# Fitting a helical minibinder to a Vibrio DUF6985 protein

How can a pair of helices grip a surface made largely of loops, where acidic side chains lie beside exposed backbone and a few hydrophobic groups? Covering a charged or polar group strips away its water, and a binder has to repay that cost. The target here is a DUF6985 domain-containing protein from Vibrio, and the binder has 88 residues. Every structure is computed, and every effect rests on a prediction model's rating of the interface, with nothing measured.

Target sequence: MGLMMKIIDSVFGELTFDDYDWVNNIDISIFGKTTNIELVVQPNDDENSIFDEQRMAYDDFVNNKDKLIKDIELAVAKYYKEVLLNTGRAQVDDKEIPDLVEPLSLIFPMVLNAGETRVGLSFNADCDPEHGIGVLLKNGNIEEVSTEDIVL

Starting binder: SEEEEKLKKLQNFLVKLILKNLDEIAKGTDPELVEKMKEALKNGDFPEFLEYAIEALEDAEEKGKASRKQKRLVRRVKYFREKEKEAN

Backbone model:
Amino acid sequence: MGLMMKIIDSVFGELTFDDYDWVNNIDISIFGKTTNIELVVQPNDDENSIFDEQRMAYDDFVNNKDKLIKDIELAVAKYYKEVLLNTGRAQVDDKEIPDLVEPLSLIFPMVLNAGETRVGLSFNADCDPEHGIGVLLKNGNIEEVSTEDIVL
Amino acid sequence: SEEEEKLKKLQNFLVKLILKNLDEIAKGTDPELVEKMKEALKNGDFPEFLEYAIEALEDAEEKGKASRKQKRLVRRVKYFREKEKEAN
């Protein structure tokens, strides 16, 4: 069936169910560019519930956006350079990084631990076109930067 | 316990989610893996069902046939598996 269920969440706004997750599109400003990316909120029960931890994660991300985005930019650039080094390729200058990565999705993963917030941000990256880059935030801090797999 | 009940509910949800989308998952993977999923379900072996679902979705991903939402699904099932192992 091609029907898509829609809701309006008090924090996320309008969301459409795509057979797996609640989705929409949002703008993110990162690496000096504003890009329209996928917003994903993952349910983990039969009622396709959105959890307070996911709403808290979104509010915290938005409220601390300027600092978090700068931290993410630095962490992504560092990871990008590590991939080049580990694969024997020439290094790039920090000012080149904005043209070599592209944000794809902001993800609010399913909630398994009460009170824990998680946010995923994924990127295409020229250093690893097959696997991309993922940044995982846990409780408002960068927990890990690796391939996109860690945030999907 | 409360944690055991929560994990059982999550298991049931993931099984239902995969079943709802099984036709789409089957398009990208080896039919034999899909048949193993069906056999596990018939036997009521939900952990085995989820293990074969991981295998099927990984096979689809290796072949370039997994959608982004299917990639998210396999990550969710793997995360559930890790949480289940920690509880035991």

All mutations are in the binder, which faces the target with helices 1 and 4. Each mutant is compared with the template, meaning the best design so far.

## The two contact helices

Q: Does Lys6 to Met, together with Arg72 to Thr, weaken predicted binding?

A: No, binding looks unaffected in the model, and the template stays. On helix 1, Met6 trades lysine's contacts with target Leu112 for packing against target Phe51 and Asn113. On helix 4, Thr72 still touches target Leu152 but lacks arginine's salt bridges to target Asp18, Asp21 and Glu38. Binder Lys69 gains a bridge to Asp18, which may offset part of that loss.

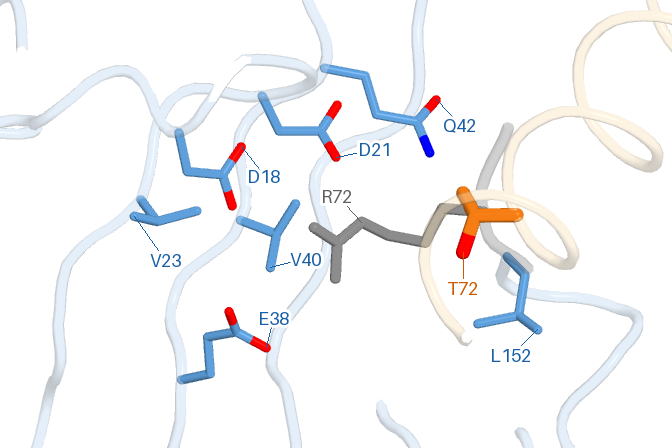
Arg72 to Thr, with the old side chain gray, the new one orange, and target residues including Asp18, Asp21, Glu38 and Leu152 blue. Here and below, any dashes link polar atoms that lie close in one sampled model; some don't hold up in repeat predictions, and the text doesn't count them.

Q: Give me a call on Leu10 to Asp with Phe80 to Tyr: keep, cut, or indifferent?

A: Cut; predicted binding worsens. Leu10, on helix 1, rests against target Asn44 and Met110. Aspartate hydrogen-bonds to Asn44 and meets target Leu112, but leaves Met110. On helix 4, Tyr80 only grazes Met110 and Leu112, where phenylalanine had no lasting contact. A charge beside hydrophobic groups is a plausible cost, though the two mutations cannot be separated.

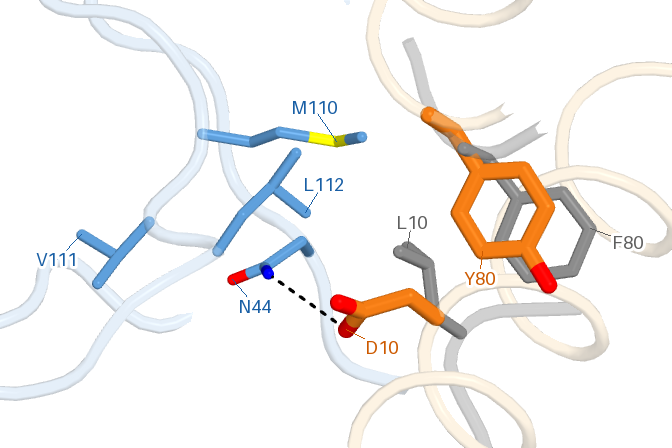
Leu10 to Asp and Phe80 to Tyr, with target Asn44, Met110, Val111 and Leu112.

Q: Is the interaction with the target likely to be reinforced by Glu82 to Asn?

A: Yes, it is predicted to be reinforced, and this mutant becomes the template. Neither side chain at this helix 4 position holds a contact with the target, and binder Lys6 loses its hydrogen bond to the backbone of target Leu112. The contacts do not explain the gain, although shedding a negative charge might help against an acidic surface.

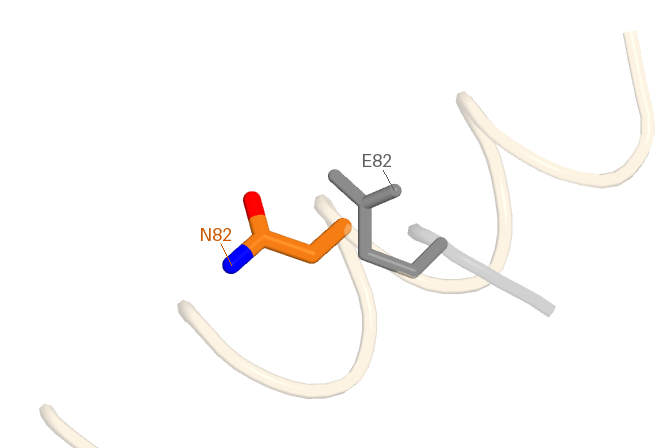
Glu82 to Asn, with no target residue near enough to be drawn.

Q: Does Leu10 to Asn, together with Tyr79 to Ala, weaken predicted binding?

A: No, modelled binding is about the same, and neither mutation is kept. Asn10 gives up leucine's packing on target Met110 and just brushes target Asn44. On helix 4, Tyr79 lies against target Leu112 and Arg118, whereas alanine scarcely reaches Leu112. Binder Lys83 gains a hydrogen bond to target Asn113. Either the lost packing matters little or the changes offset one another.

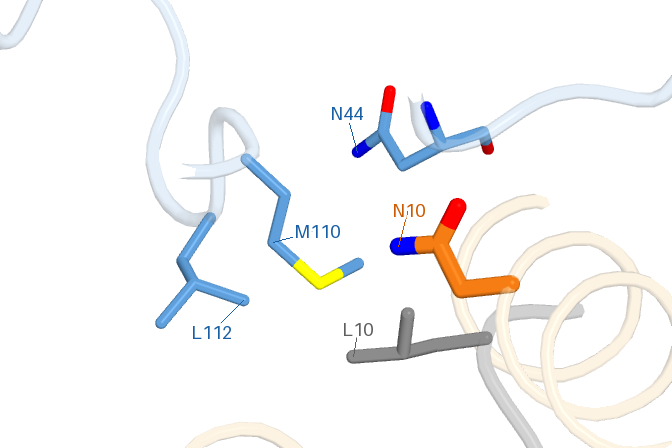
Leu10 to Asn, with target Asn44, Met110 and Leu112.

## Helix 4 opposite target Glu38 and Glu148

Q: Give me a call on Arg68 to Phe: keep, cut, or indifferent?

A: Cut; computed binding worsens. Binder Arg68 forms salt bridges with target Glu38 and Glu148, hydrogen-bonds to target Ser105 and Ser122, and lies against target Leu104. Phenylalanine only skims target Glu38, Ser105 and Leu152. With no charge or hydrogen-bond donor, the ring probably cannot replace arginine in this polar network.

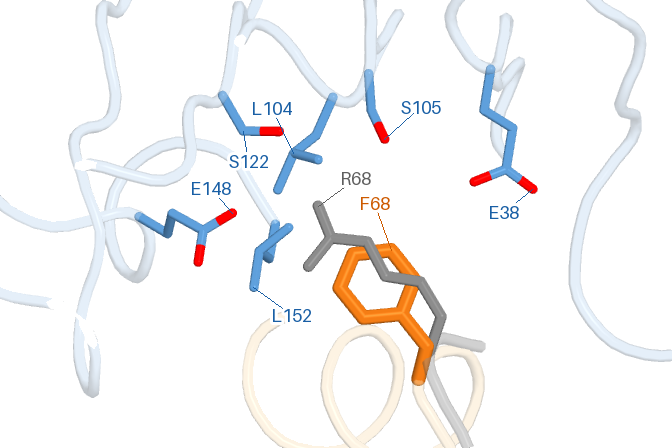
Arg68 to Phe, with target Glu38, Ser105, Ser122, Glu148 and Leu152.

Q: Is the interaction likely to be reinforced by Arg68 to Asn?

A: No, it is predicted to be severely undermined, so the template stands. Asparagine retains none of arginine's target contacts. It can donate hydrogen bonds, but it is neutral and presumably too short to reach the same partners.

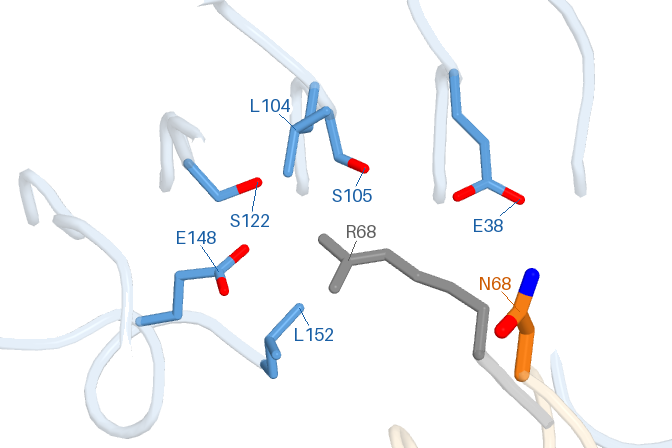
Arg68 to Asn, with target Glu38, Leu104, Ser105, Ser122 and Glu148.

Q: Does Arg68 to Val, together with Arg72 to Met, weaken predicted binding?

A: Yes, predicted binding falls sharply, and both are dropped. Val68 holds no target contact, and Met72 retains only packing on target Leu152, so both arginines' salt bridges disappear. Binder Lys69 switches its bridging from target Asp19 to target Asp18 and Asp21, apparently without making up the loss. Neither mutation is isolated, but the earlier mutants cast more suspicion on position 68.

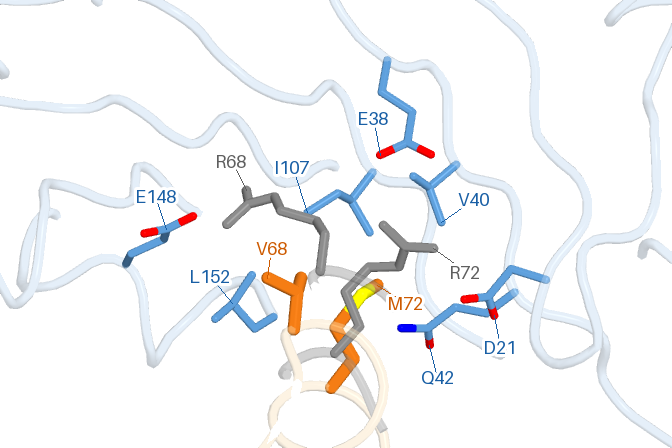
Arg68 to Val and Arg72 to Met, with target Asp21, Glu38, Val40, Glu148 and Leu152.

Q: Give me a call on Lys42 to Glu with Arg68 to Gln: keep, cut, or indifferent?

A: Cut; modelled binding is far worse. Binder position 42, on helix 2, makes no lasting target contact before or after. Gln68 loses the arginine network and merely grazes target Leu152. That loss is the visible explanation in this pose, though the pair also makes the binder more negative against an acidic partner.

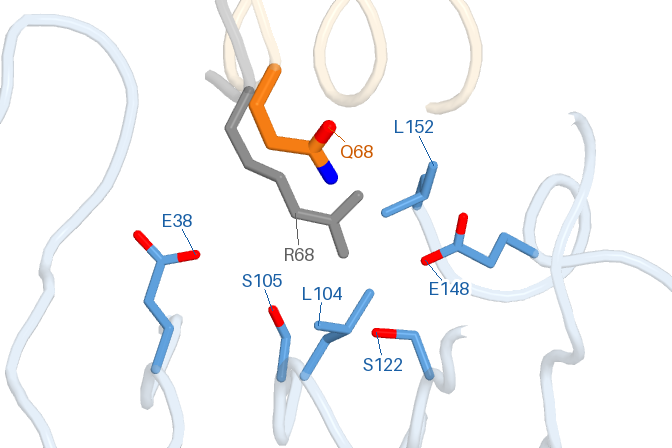
Arg68 to Gln, with target Glu38, Ser105, Ser122, Glu148 and Leu152.

## Along the face of helix 4

Q: Is the interaction likely to be reinforced by Leu73 to Phe with Tyr79 to Ala?

A: Yes, the prediction is for stronger binding, and both join the template. Phe73 packs against target Tyr20 as leucine does, perhaps more fully with its broad ring. Ala79 gives up most of tyrosine's contact with target Leu112 and Arg118. Elsewhere, binder Arg76 gains a hydrogen bond to the Tyr20 backbone, and binder Lys83 gains one to target Asn113. Ala79 also appears in an earlier neutral pair, which points toward Phe73 without isolating it.

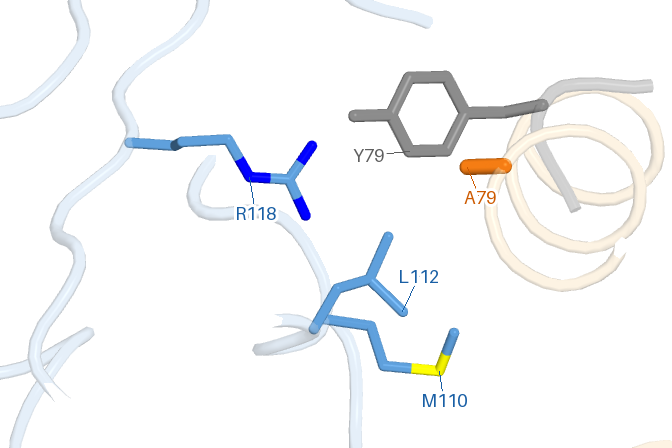
Tyr79 to Ala, with target Met110, Leu112 and Arg118.

Q: Does Arg76 to Phe weaken predicted binding?

A: Yes, by a large margin in the model, so arginine stays. Binder Arg76 bridges to target Asp21, hydrogen-bonds to the backbone of target Tyr20, and lies along target Gln42 and Met110. Phenylalanine offers only packing, on target Pro43 and Met110, while binder Arg72 loses its bridge to target Asp18. Hydrophobic contact seems a poor exchange for these polar bonds.

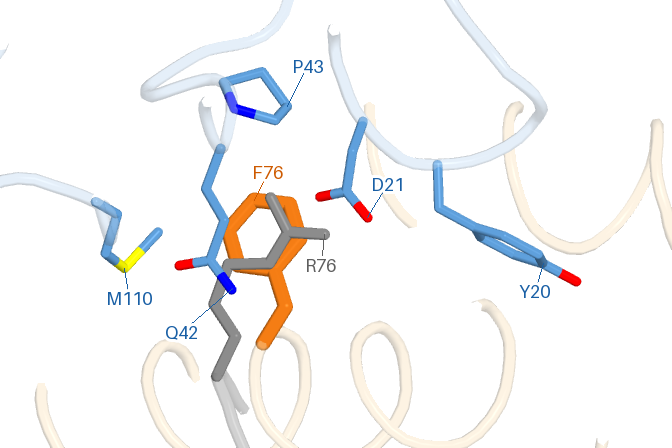
Arg76 to Phe, with target Tyr20, Asp21, Gln42, Pro43 and Met110.

Q: Give me a call on Arg68 to Gln with Val77 to Leu: keep, cut, or indifferent?

A: Keep; predicted binding improves, and this is the new template. Gln68 loses arginine's bonds to target Glu38, Glu148, Ser105 and Ser122, and position 77 has no lasting target contact with either side chain. However, the binder shifts on the target. Binder Lys6 now rests on target Leu112, while binder Lys9 packs against target Met110 and hydrogen-bonds to the backbone of target Val111.

The value of Arg68 therefore seems to depend on the pose and the surrounding sequence. Both the template and the partner mutation differ from the earlier Gln68 mutant, so no single change can take the credit.

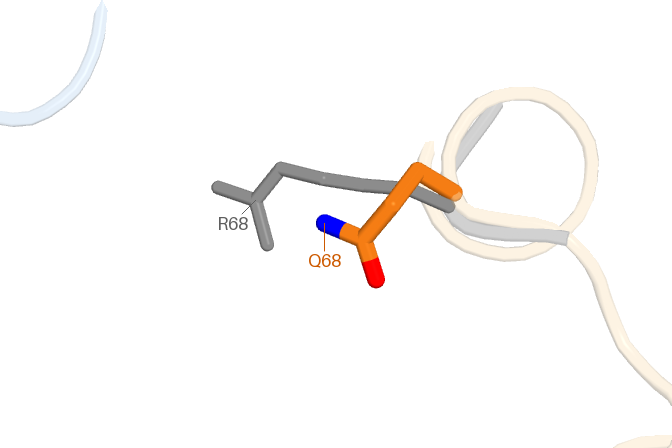
Arg68 to Gln, with the old binder laid onto the new pose and no target residue near enough to be drawn.

Q: Is the interaction likely to be reinforced by Lys9 to Leu with Arg75 to Val?

A: No, it is expected to be greatly undermined, and the template is unchanged. On helix 1, Leu9 loses lysine's hold on target Met110 and Val111. Val75 replaces a salt bridge to target Glu148 with packing on target Asp149 and Leu152, and the binder moves again. Each mutation removes a polar link, so either or both could be responsible.

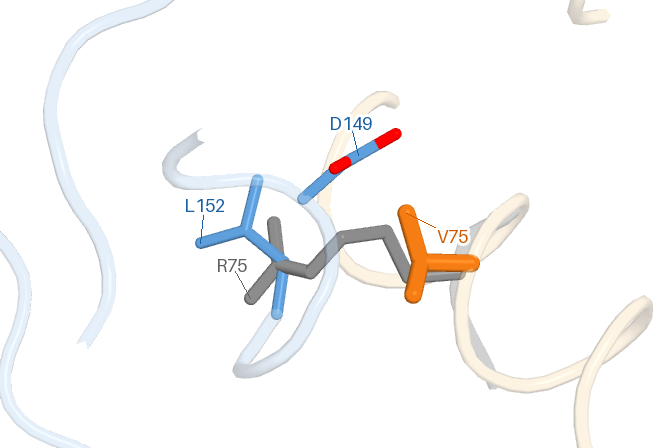
Arg75 to Val, with the old binder laid onto the new pose beside target Asp149 and Leu152.

## The target loop from Asp18 to Tyr20

Q: Does Lys69 to Tyr weaken predicted binding?

A: Yes, computed binding is much weaker, and lysine stays. From helix 4, Lys69 bridges to target Asp19 and hydrogen-bonds to the backbone of target Asp18. Tyrosine preserves the packing on target Asp18 and Tyr20 and adds target Met1, but makes neither polar bond. The charged tip is probably what this loop rewards.

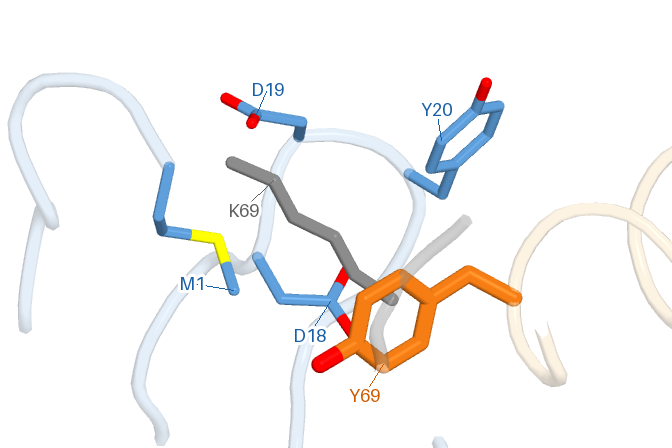
Lys69 to Tyr, with target Met1, Asp18, Asp19 and Tyr20.

Q: Give me a call on Asn21 to Asp: keep, cut, or indifferent?

A: Cut; predicted binding worsens. Binder Asn21, on helix 1, hydrogen-bonds to the backbone of target Asp19 and leans on target Tyr20. Aspartate keeps the packing and hydrogen-bonds to Tyr20, but loses the backbone bond and puts a negative charge near Asp19. Binder Lys69 also loses its bond to the backbone of target Asp18. Since the shapes are similar, repulsion and the missing amide donor are likely causes.

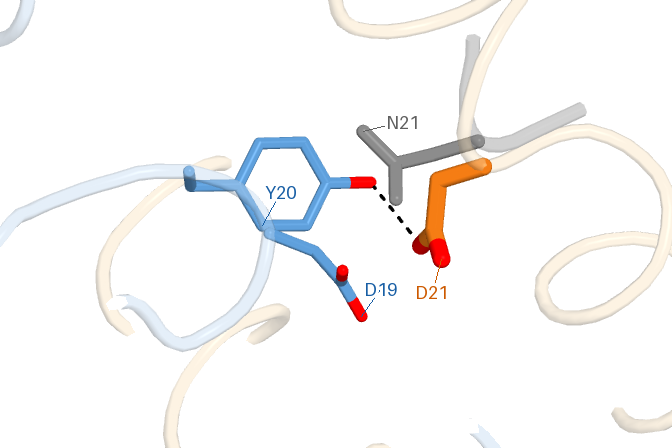
Asn21 to Asp, with target Asp19 and Tyr20.

Q: Is the interaction likely to be reinforced by Asn21 to Gly?

A: No, the model has it heavily undermined, so asparagine remains. Glycine loses the bond to target Asp19 and hardly meets target Tyr20. Binder Leu17 also leaves Tyr20, and binder Lys69 loses its backbone bond to target Asp18. No charge is introduced, which suggests that asparagine's own contacts matter, although glycine may also loosen the helix.

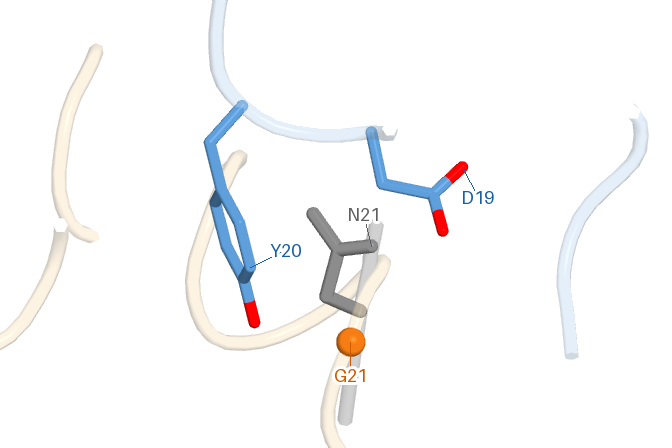
Asn21 to Gly, with target Asp19 and Tyr20.

## Helix 1 beside target Leu112

Q: Does Lys6 to Gln weaken predicted binding?

A: No, modelled binding looks unaffected, and the template keeps lysine. Glutamine preserves the packing on target Leu112 and adds a hydrogen bond to target Asn113. The new bond may simply replace one to water, and a positive charge seems unnecessary here.

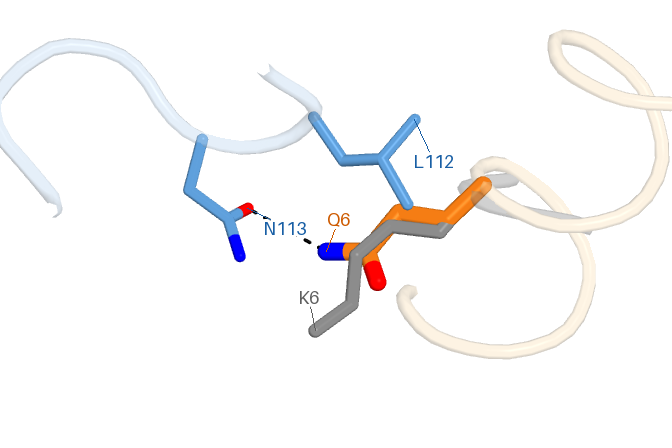
Lys6 to Gln, with target Leu112 and Asn113.

## The whole interface

The best design carries Arg68 to Gln, Leu73 to Phe, Val77 to Leu, Tyr79 to Ala and Glu82 to Asn. It is predicted to bind far better than the starting design, and its interface is modelled with confidence.

Final binder: SEEEEKLKKLQNFLVKLILKNLDEIAKGTDPELVEKMKEALKNGDFPEFLEYAIEALEDAEEKGKASQKQKRFVRRLKAFRNKEKEAN

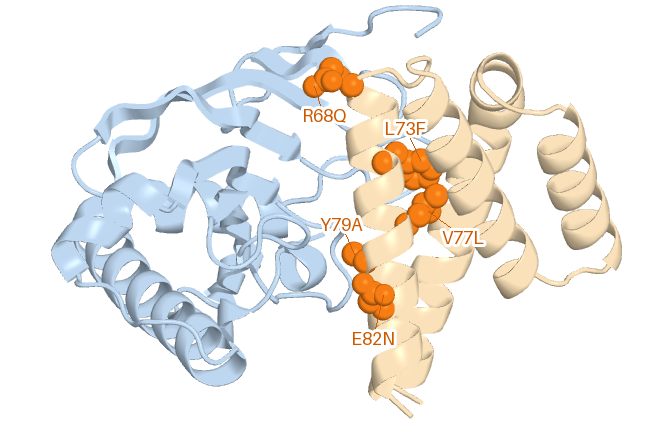
The final complex, with the target pale blue, the binder pale orange, and side chains that differ from the start as orange spheres.

The predictions favor a binder that meets the target's Asp18 to Tyr20 loop with positive charge, hydrogen-bond donors and packing. Binder Lys69 and Asn21 bond to its backbone, while binder Leu17 and Phe73 rest on its tyrosine. Arginine is favored over phenylalanine at binder position 76, a comparison made before the pose shifts; in the final complex it hydrogen-bonds to target Gln42. Binder Lys9 and Arg75, which reach the target's Val111 backbone and Glu148 respectively, are supported as a pair.

Other binder positions are more conditional. Arg68 is strongly favored in the earlier pose but dispensable in the shifted one. Arg72 makes several salt bridges, yet one double mutant loses them at no clear cost. Position 6 tolerates glutamine, and position 79 can be small. Phe13 packs along target Pro43 to Asp45 but is untested.

The predictions argue against acidic side chains at binder position 21 and perhaps at 10 and 82, against glycine at 21, and against hydrophobic replacements for the basic residues that reach the target's acids and backbone.